The binder covers a patch of the MxaH protein where a loop carrying tryptophan, threonine, proline and isoleucine lies beside a helical surface bearing arginine, methionine and glutamine. It is a 68-residue minibinder that meets this patch mainly through helices 1 and 4.

Target sequence: MSAPRLAALCATLAALLCACNDANPQQPPAVEVTRKDELPKWLTPIDRVDPAYWLAARKSGGAPVDEGREARLRAALEVGAAHFLESPRMLANRTAQLADMMAEIGAAEDEAESIESLARVAAATGSKQTFGDLCQHYFNLRKQGATRDSALADLRERYSAQNRGQ

Starting binder: QSKEDVDMDPVELSDLLLSILEPKITKEEYKEIKKGIKEGKFVEVLKKWAKKDKDAREYYEKMKPYLE

Co-folded model of the target and the binder:
Amino acid sequence: MSAPRLAALCATLAALLCACNDANPQQPPAVEVTRKDELPKWLTPIDRVDPAYWLAARKSGGAPVDEGREARLRAALEVGAAHFLESPRMLANRTAQLADMMAEIGAAEDEAESIESLARVAAATGSKQTFGDLCQHYFNLRKQGATRDSALADLRERYSAQNRGQ
Amino acid sequence: QSKEDVDMDPVELSDLLLSILEPKITKEEYKEIKKGIKEGKFVEVLKKWAKKDKDAREYYEKMKPYLE
Repeated sequence: MSAPRLAALCATLAALLCACNDANPQQPPAVEVTRKDELPKWLTPIDRVDPAYWLAARKSGGAPVDEGREARLRAALEVGAAHFLESPRMLANRTAQLADMMAEIGAAEDEAESIESLARVAAATGSKQTFGDLCQHYFNLRKQGATRDSALADLRERYSAQNRGQ
Repeated sequence: QSKEDVDMDPVELSDLLLSILEPKITKEEYKEIKKGIKEGKFVEVLKKWAKKDKDAREYYEKMKPYLE
């Protein structure tokens, strides 16, 4: 009633390679990718994912998207569309990039707040602005040590003067 | 709702490439990319960066059927 030889048999046939890596076929939950796990890394023109949902889902870590966060992002993108030249998809991509760059310098900020704050800067100028330009400029000021409030004030002043034909 | 509605706005395509690369490239590389885009060479620029950067490569491969 001893069966210690069963283990030795398995070891000698490694040459078979056993490409069967699903020795347990009941459930490959790691392979079962939900639609949220298939989220594109960036929104291309052929992606049909709602930009607000996409922004909310990128940070959910696979958990269900927080509906309140998604709603705030949608409202922020709507405000942004009124003040920026870019499409909502472009706004979302740039917001995501700004968030990642800000986190890398240790100054992580909420994406909805970023859209909202930069939209208020654009609104103060009296004309539509390029969101990507504001994001770049904002990041550069913050990387150079400006506080959030001083960076936003600097942008507001600079872009208002530019609109007056300076 | 069809793909014709959407979508091959060169400005959006170029802005996405810049978004992907901006944290990974020097200011000089950024200026060269913008210059190539202004010269109408977006696909050449994208192909070049697809050889250097995984995210640019994924972007190129996804869009390649539409970039003719």

Every structure and outcome here is computed, and none rests on a binding measurement. Each step edits the parent, meaning the best design so far. Residues belong to the binder unless marked as the target's.

Do Leu13→Arg and Asp15→Ala make the binder stickier? In helix 1, Leu13 rests on target Pro45, while Asp15 touches target Met90 and forms a salt bridge with target Arg94. No, it is predicted to be far less sticky, and the parent stays. No reliable bound arrangement emerges. Adding charge at a nonpolar contact and removing a salt bridge could both hurt.

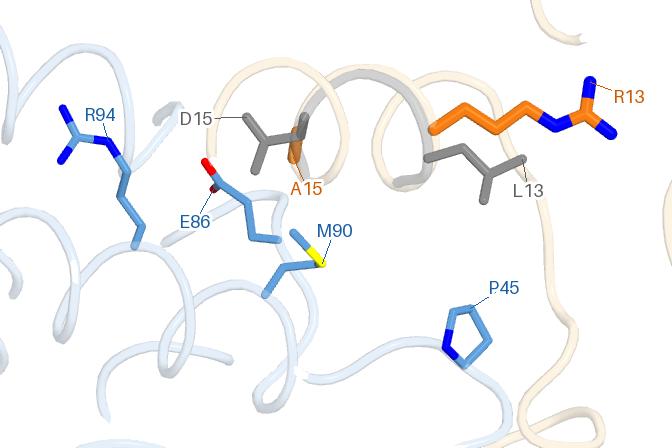
Leu13→Arg and Asp15→Ala near target Pro45, Met90 and Arg94, with old side chains gray, new ones orange and target residues blue. These views use one predicted model apiece and draw its polar contacts as dashes; some don't hold up in repeat predictions, and the text doesn't count them.

Is the variant with Leu13→Lys and Tyr30→Phe a poorer binder than the parent? Leu13 lies against target Pro45, and Tyr30 in helix 2 grazes target Arg94 and Gln136. Yes, it is predicted to be poorer and is dropped. Lys13 hardly reaches the proline, and Phe30 makes no lasting contact. Lysine probably suits the nonpolar ring less than leucine does, though either edit could contribute.

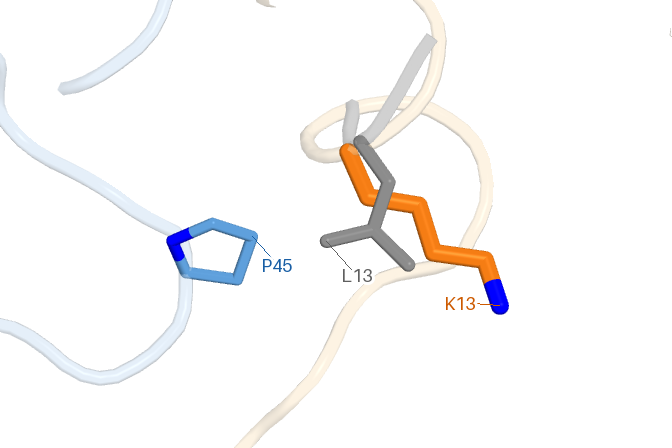
Leu13→Lys beside target Pro45.

Should we worry that Ile20→Met might wreck binding? Ile20, in helix 1, leans on target Trp42. No, it is expected to enhance binding, and it joins the parent. Met20 meets the same tryptophan, so its longer, flexible side chain may simply fit the broad ring better.

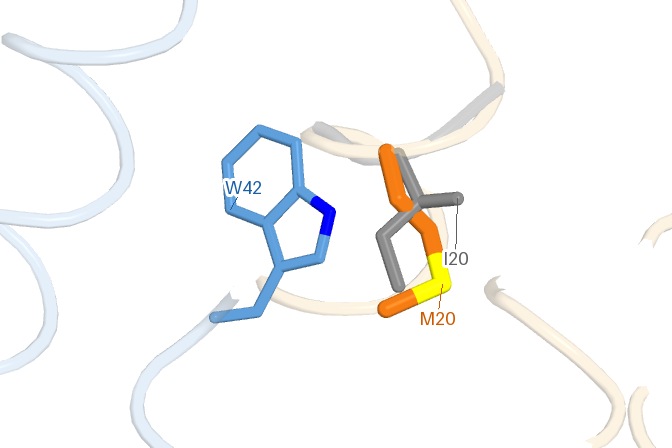
Ile20→Met beside target Trp42.

Is there any binding penalty from Met8→Leu and Ser19→Thr? Met8, in a loop, has no steady partner. Ser19, in helix 1, touches target Trp42, hydrogen-bonds to target Arg94 and has a backbone hydrogen bond with target Gln97. None: the prediction is a bonus, and both edits carry forward. Thr19 keeps those links and adds packing against target Asn93 and Gln97, while Leu8 brushes target Pro45. Threonine's extra methyl group plausibly fills a gap, but the gain belongs to the pair.

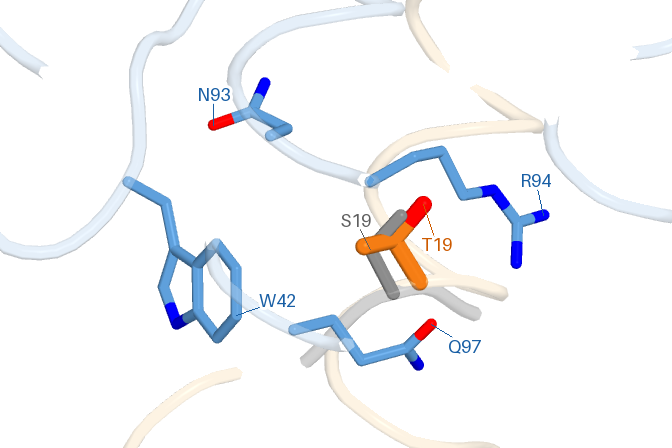
Ser19→Thr among target Trp42, Asn93, Arg94 and Gln97.

Compared with the parent, do Glu12→Leu and Glu22→Asp improve binding? In helix 1, Glu12 touches target Pro45 and Met90 and pairs with target Arg89, while Glu22 pairs with target Arg94. No, predicted binding declines sharply, so neither is kept. Asp22 retains its salt bridge, but Leu12 holds only the methionine contact. The losses at position 12 are the likelier cause.

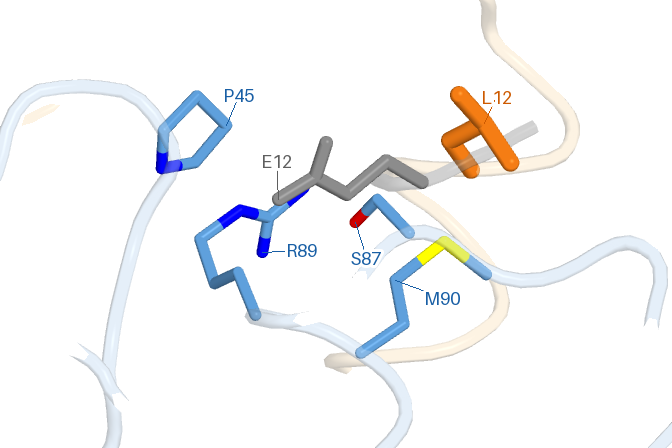
Glu12→Leu near target Pro45, Arg89 and Met90.

Do Leu16→Asn and Pro23→Ala make the binder stickier? Leu16, midway along helix 1, nestles against target Trp42, Thr44 and Asn93, and the loop residue Pro23 meets target Gln97 and Met101. No, it is modelled as less sticky, and the parent stands. Asn16 hydrogen-bonds to target Asn93 and the backbone of target Leu43, while Ala23 keeps only the methionine. The new bonds apparently do not repay the lost packing, perhaps because polar groups must shed water to form them.

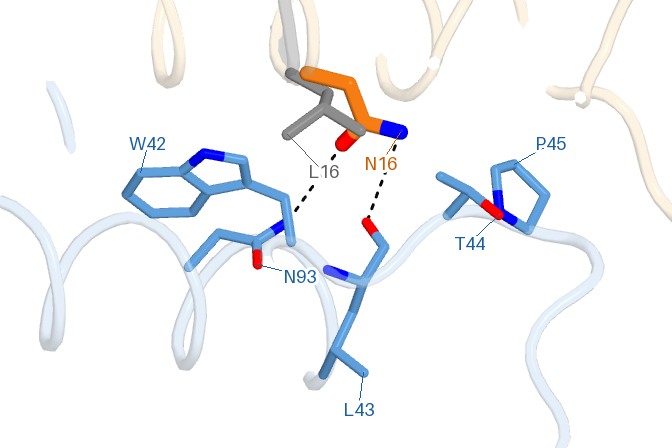
Leu16→Asn among target Trp42, Leu43, Thr44 and Asn93.

Do Leu8→Val and Asp55→Ala give a poorer binder? Leu8 skims target Pro45, and Asp55 in helix 4 forms a salt bridge with target Lys41. No, the computed binding is about equivalent, and the parent is retained. Ala55 loses contact, but Val8 settles on the proline, Val11 reaches target Met90 and Glu12 hydrogen-bonds to target Ser87. These gains may offset the loss, or the bridge may be worth little.

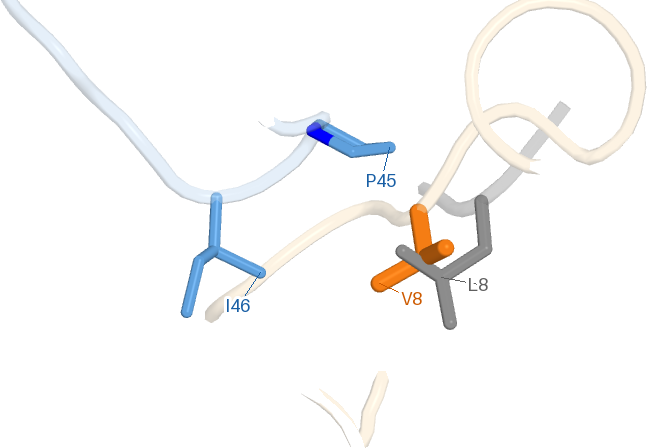
Leu8→Val near target Pro45 and Ile46.

Is there reason to fear that Glu12→Gln and Leu13→Phe will spoil binding? Both old residues touch target Pro45, and Glu12 also meets target Met90 and pairs with target Arg89. Yes, binding is predicted to worsen, and the edits are set aside. Gln12 trades the salt bridge for a backbone hydrogen bond with that arginine and a hydrogen bond to target Ser87. Phe13 still lies on the proline. The lost charge or the bulkier ring could be responsible.

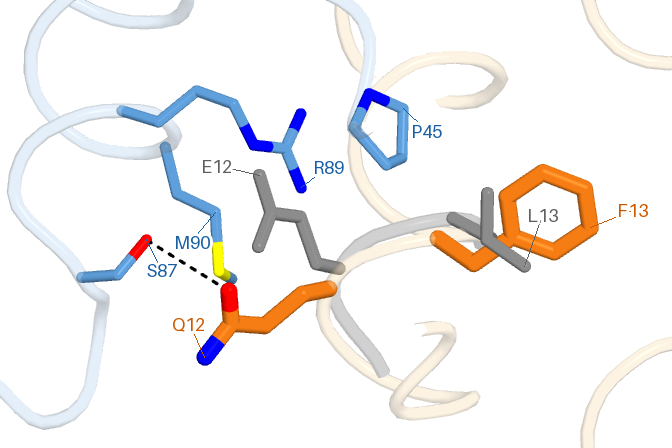
Glu12→Gln and Leu13→Phe near target Pro45, Ser87, Arg89 and Met90.

Does Glu58→Asp carry a binding penalty? Glu58 sits in helix 4 without a lasting target contact. None is predicted, and no bonus either, so Glu58 stays. Asp58 also lacks a partner, which probably explains why shortening the side chain matters so little.

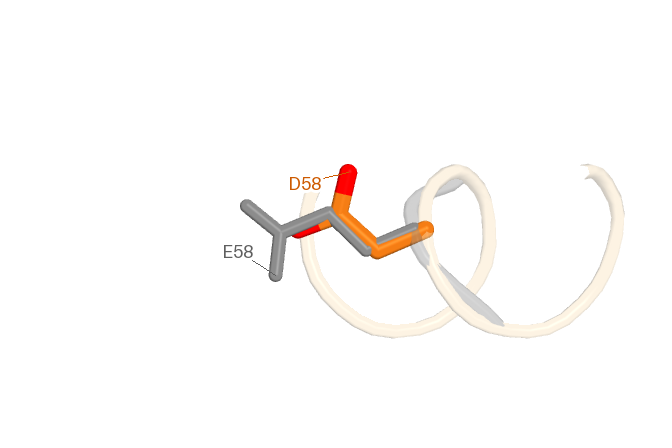
Glu58→Asp, with no target residue close enough to draw.

Does the version with Glu22→Gln and Pro65→Glu improve on the parent? Glu22 pairs with target Arg94, while Pro65 in helix 4 has no regular contact. No, predicted binding is on a par, and the parent is unchanged. Gln22 hydrogen-bonds to target Arg94 and Gln136, which may make up for the salt bridge. Glu65 stays unengaged.

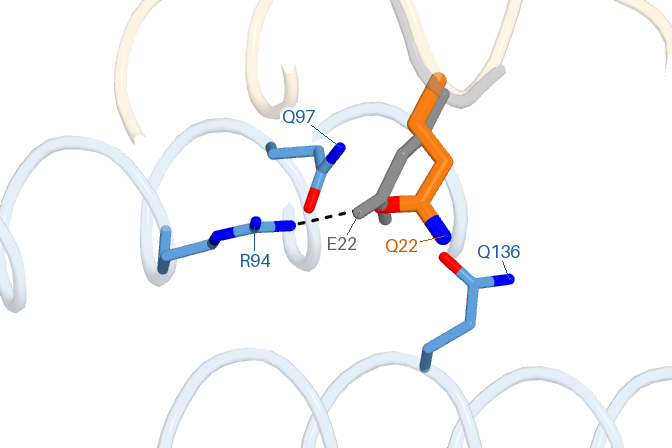
Glu22→Gln near target Arg94, Gln97 and Gln136.

Is the binder stickier with Asp15→Ile and Leu16→Trp? Asp15 engages target Met90 and Arg94, and Leu16 fits against target Trp42, Thr44 and Asn93. No, it is predicted to be much less sticky, and both are discarded. Ile15 loses the salt bridge. Trp16 hydrogen-bonds to the backbone of target Leu43 but packs only against target Trp42. Nearby, Thr19 loses its tryptophan contact and its hydrogen bond to target Arg94, suggesting that added bulk, lost charge or both unsettle this stretch.

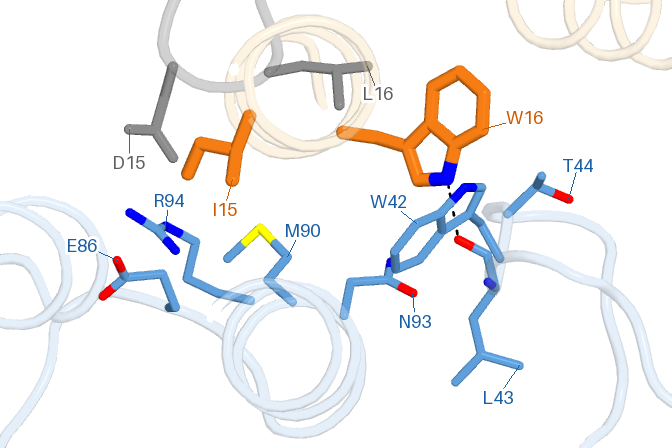
Asp15→Ile and Leu16→Trp near target Trp42, Leu43, Met90 and Arg94.

Is the variant with Glu22→Tyr and Tyr59→Ile a poorer binder? Glu22 bridges to target Arg94, and Tyr59 in helix 4 rests on target Thr44. No, it is modelled as roughly equivalent, and the parent remains. Tyr22 lies against target Met101 and Gln136 and hydrogen-bonds to target Asn140, while Ile59 scarcely reaches the threonine. New contacts may balance lost ones.

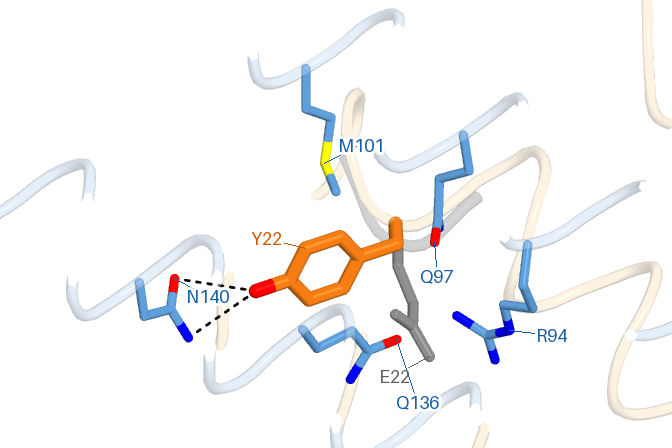
Glu22→Tyr near target Arg94, Met101, Gln136 and Asn140.

Should we worry that Leu18→Tyr and Tyr30→Leu might wreck binding? Leu18 in helix 1 only grazes target Arg94, and Tyr30 has no steady contact in this parent. No, they are expected to enhance it, and both enter the parent. Tyr18 just brushes target Arg94 and Gln97, and Leu30 has no partner, so their own contacts do not explain the gain. The effect may be indirect, since Glu22 gains a hydrogen bond to target Gln97 and Asp55 now touches target Trp42.

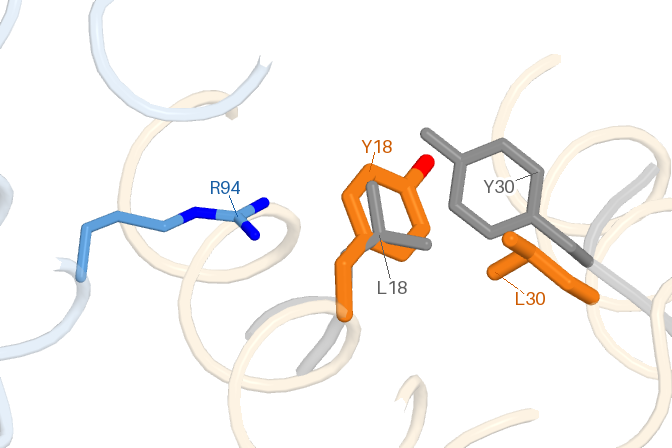
Leu18→Tyr and Tyr30→Leu with target Arg94.

Is there any penalty from Thr19→Ser and Asp55→Ile? Thr19 sits among target Trp42, Asn93, Arg94 and Gln97, while Asp55 touches target Trp42 and pairs with target Lys41. Yes, a large one is predicted, so the parent holds. Ser19 keeps its hydrogen bonds but packs only against the tryptophan, and Ile55 touches the lysine without a salt bridge. Since alanine at 55 is tolerated in an earlier pair, the missing methyl group at 19 is a reasonable suspect, though isoleucine may bring its own cost.

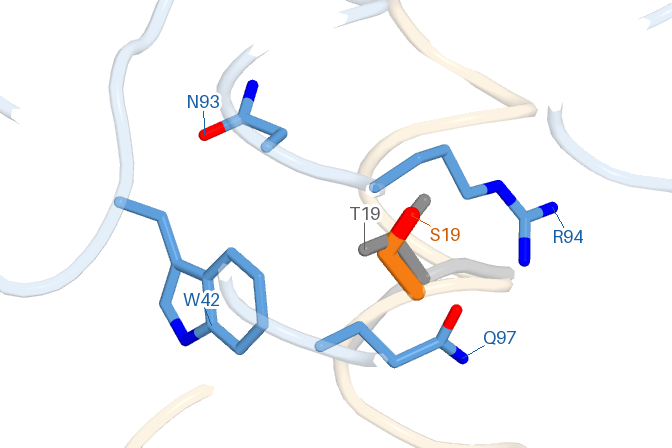
Thr19→Ser among target Trp42, Asn93, Arg94 and Gln97.

Relative to the parent, is binding improved by Asp55→Lys and Tyr66→Phe? Asp55 pairs with target Lys41, and Tyr66, late in helix 4, covers target Ile46. No, computed binding declines steeply, and neither edit is adopted. The variant cannot be placed on the target with confidence. Repulsion between the two lysines is plausible, but the loss of tyrosine's hydroxyl is not tested separately.

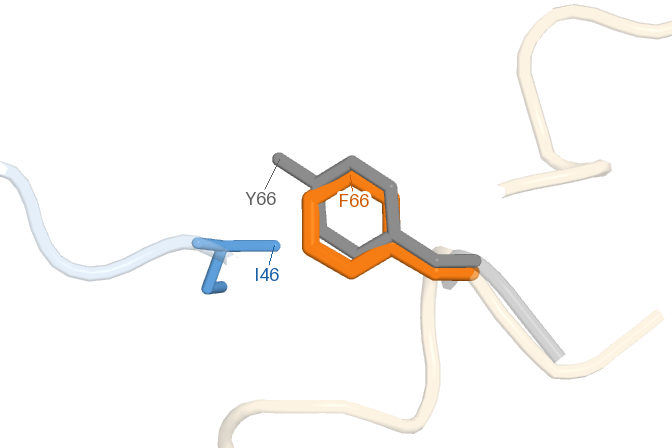
Tyr66→Phe beside target Ile46, with the variant laid onto the parent's pose.

Does Lys62→Gln make the binder stickier? Lys62, in helix 4, lies along target Thr44 and Ile46 and forms a salt bridge with target Asp47. No, it is predicted to be about equally sticky, so Lys62 stays. Gln62 preserves the packing and hydrogen-bonds to the threonine and aspartate, apparently a fair exchange for the charge pair.

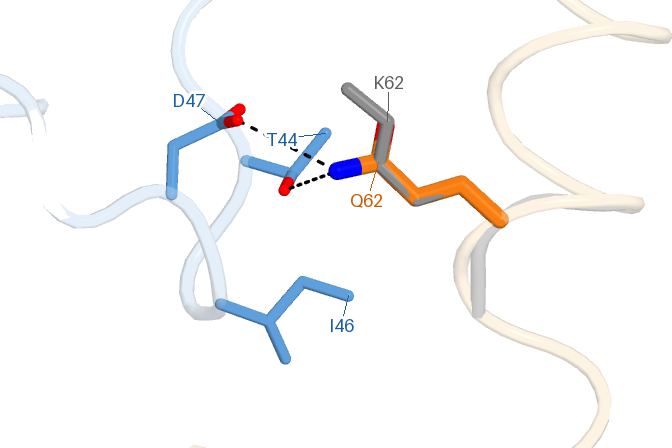
Lys62→Gln near target Thr44, Ile46 and Asp47, with the parent laid onto the new pose.

Do Tyr18→Leu and Glu22→Gln give a poorer binder? Tyr18 skims target Arg94 and Gln97, while Glu22 pairs with that arginine and hydrogen-bonds to target Gln97 and Gln136. No, the prediction is a roughly equivalent binder, and the parent is kept. Leu18 makes the same faint contacts, and Gln22 hydrogen-bonds to target Arg94 and rests on target Gln136. This hints that Leu30 matters more than Tyr18 in their joint gain, without proving it.

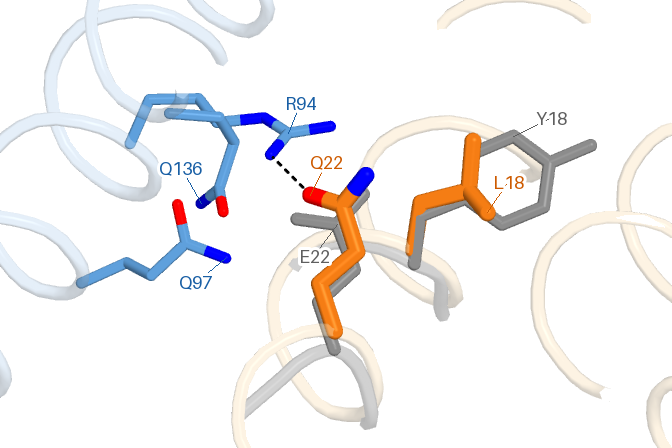
Tyr18→Leu and Glu22→Gln near target Arg94, Gln97 and Gln136.

Should we be concerned about Glu12→Arg with Leu13→Phe? Both old residues contact target Pro45, and Glu12 also meets target Met90 and bridges to target Arg89. Yes, binding is predicted to worsen greatly, and the pair is dropped. Arg12 keeps the methionine contact but has a backbone hydrogen bond in place of the salt bridge, and Phe13 hardly meets the proline. A positive charge beside the target's arginine is probably unfavorable.

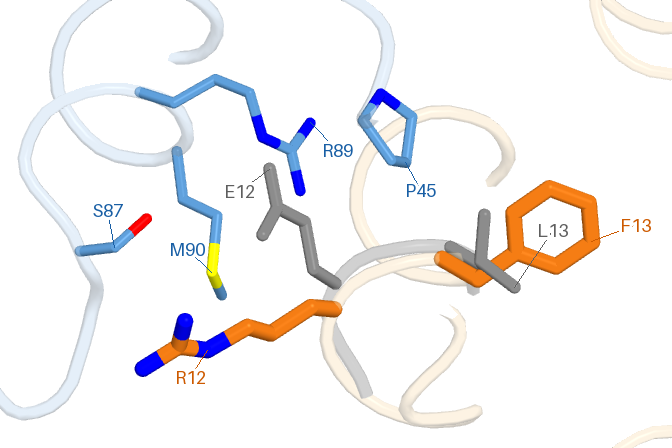
Glu12→Arg and Leu13→Phe near target Pro45, Ser87, Arg89 and Met90.

Is there any penalty from Leu13→Phe alone? Leu13 sits against target Pro45. Yes, a penalty is predicted, and leucine stays. Phe13 still contacts the proline, so the cause may be a poorer fit of its rigid ring. The larger drop in the previous step, from the same parent, points to an added cost from Arg12. Phenylalanine could also account for much of the earlier loss alongside Gln12.

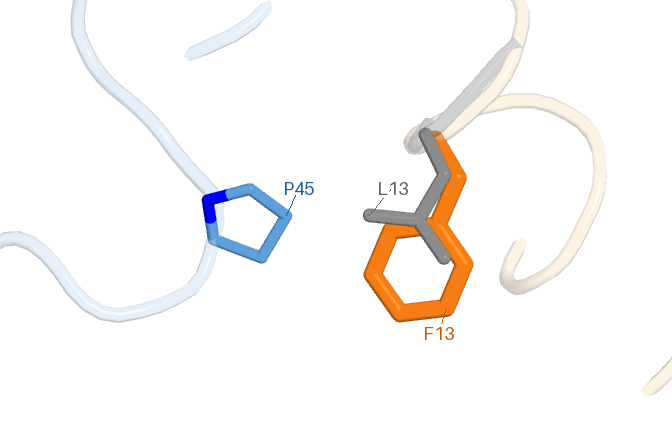
Leu13→Phe beside target Pro45.

The best design overall carries Met8→Leu, Leu18→Tyr, Ser19→Thr, Ile20→Met and Tyr30→Leu. Its predicted binding ranks far above that of the start, and its interface is modelled with confidence.

Its sequence: QSKEDVDLDPVELSDLLYTMLEPKITKEELKEIKKGIKEGKFVEVLKKWAKKDKDAREYYEKMKPYLE

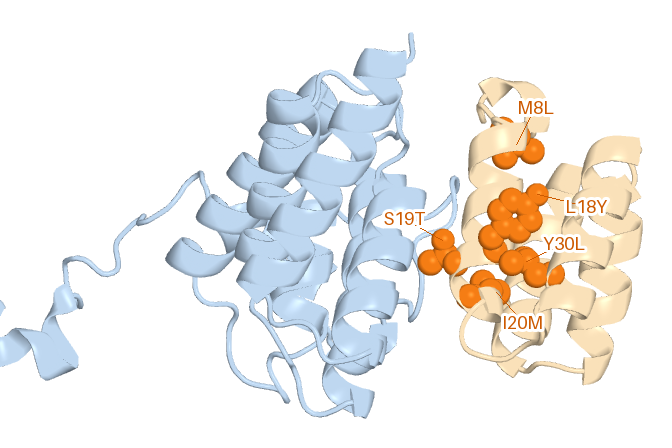
The whole final complex, with the target pale blue, the binder pale orange and side chains that differ from the start as orange spheres.

The predictions favor a helix 1 that lays moderately sized side chains against target Trp42, Thr44 and Pro45: leucine at 13 and 16, methionine at 20, and threonine at 19, which also hydrogen-bonds to the target's helical surface. They favor acids at 12 and 15, facing target Arg89 and Arg94. The preferences at 13 and 20 rest on single edits, while the others are inferred from pairs. Tyr18 and Leu30 are favored together, for no clear reason in their contacts.

Helix 4 covers the target's loop through Asp55, Tyr59, Lys62, Met63 and Tyr66. Not every salt bridge appears essential: glutamine serves about as well at 62, and paired edits tolerate glutamine or tyrosine at 22 and alanine at 55. The predictions weigh against positive charge at 12, 13 or 55, large aromatic rings at 13 or 16, asparagine at 16, and nonpolar replacements for the acids at 12 and 15.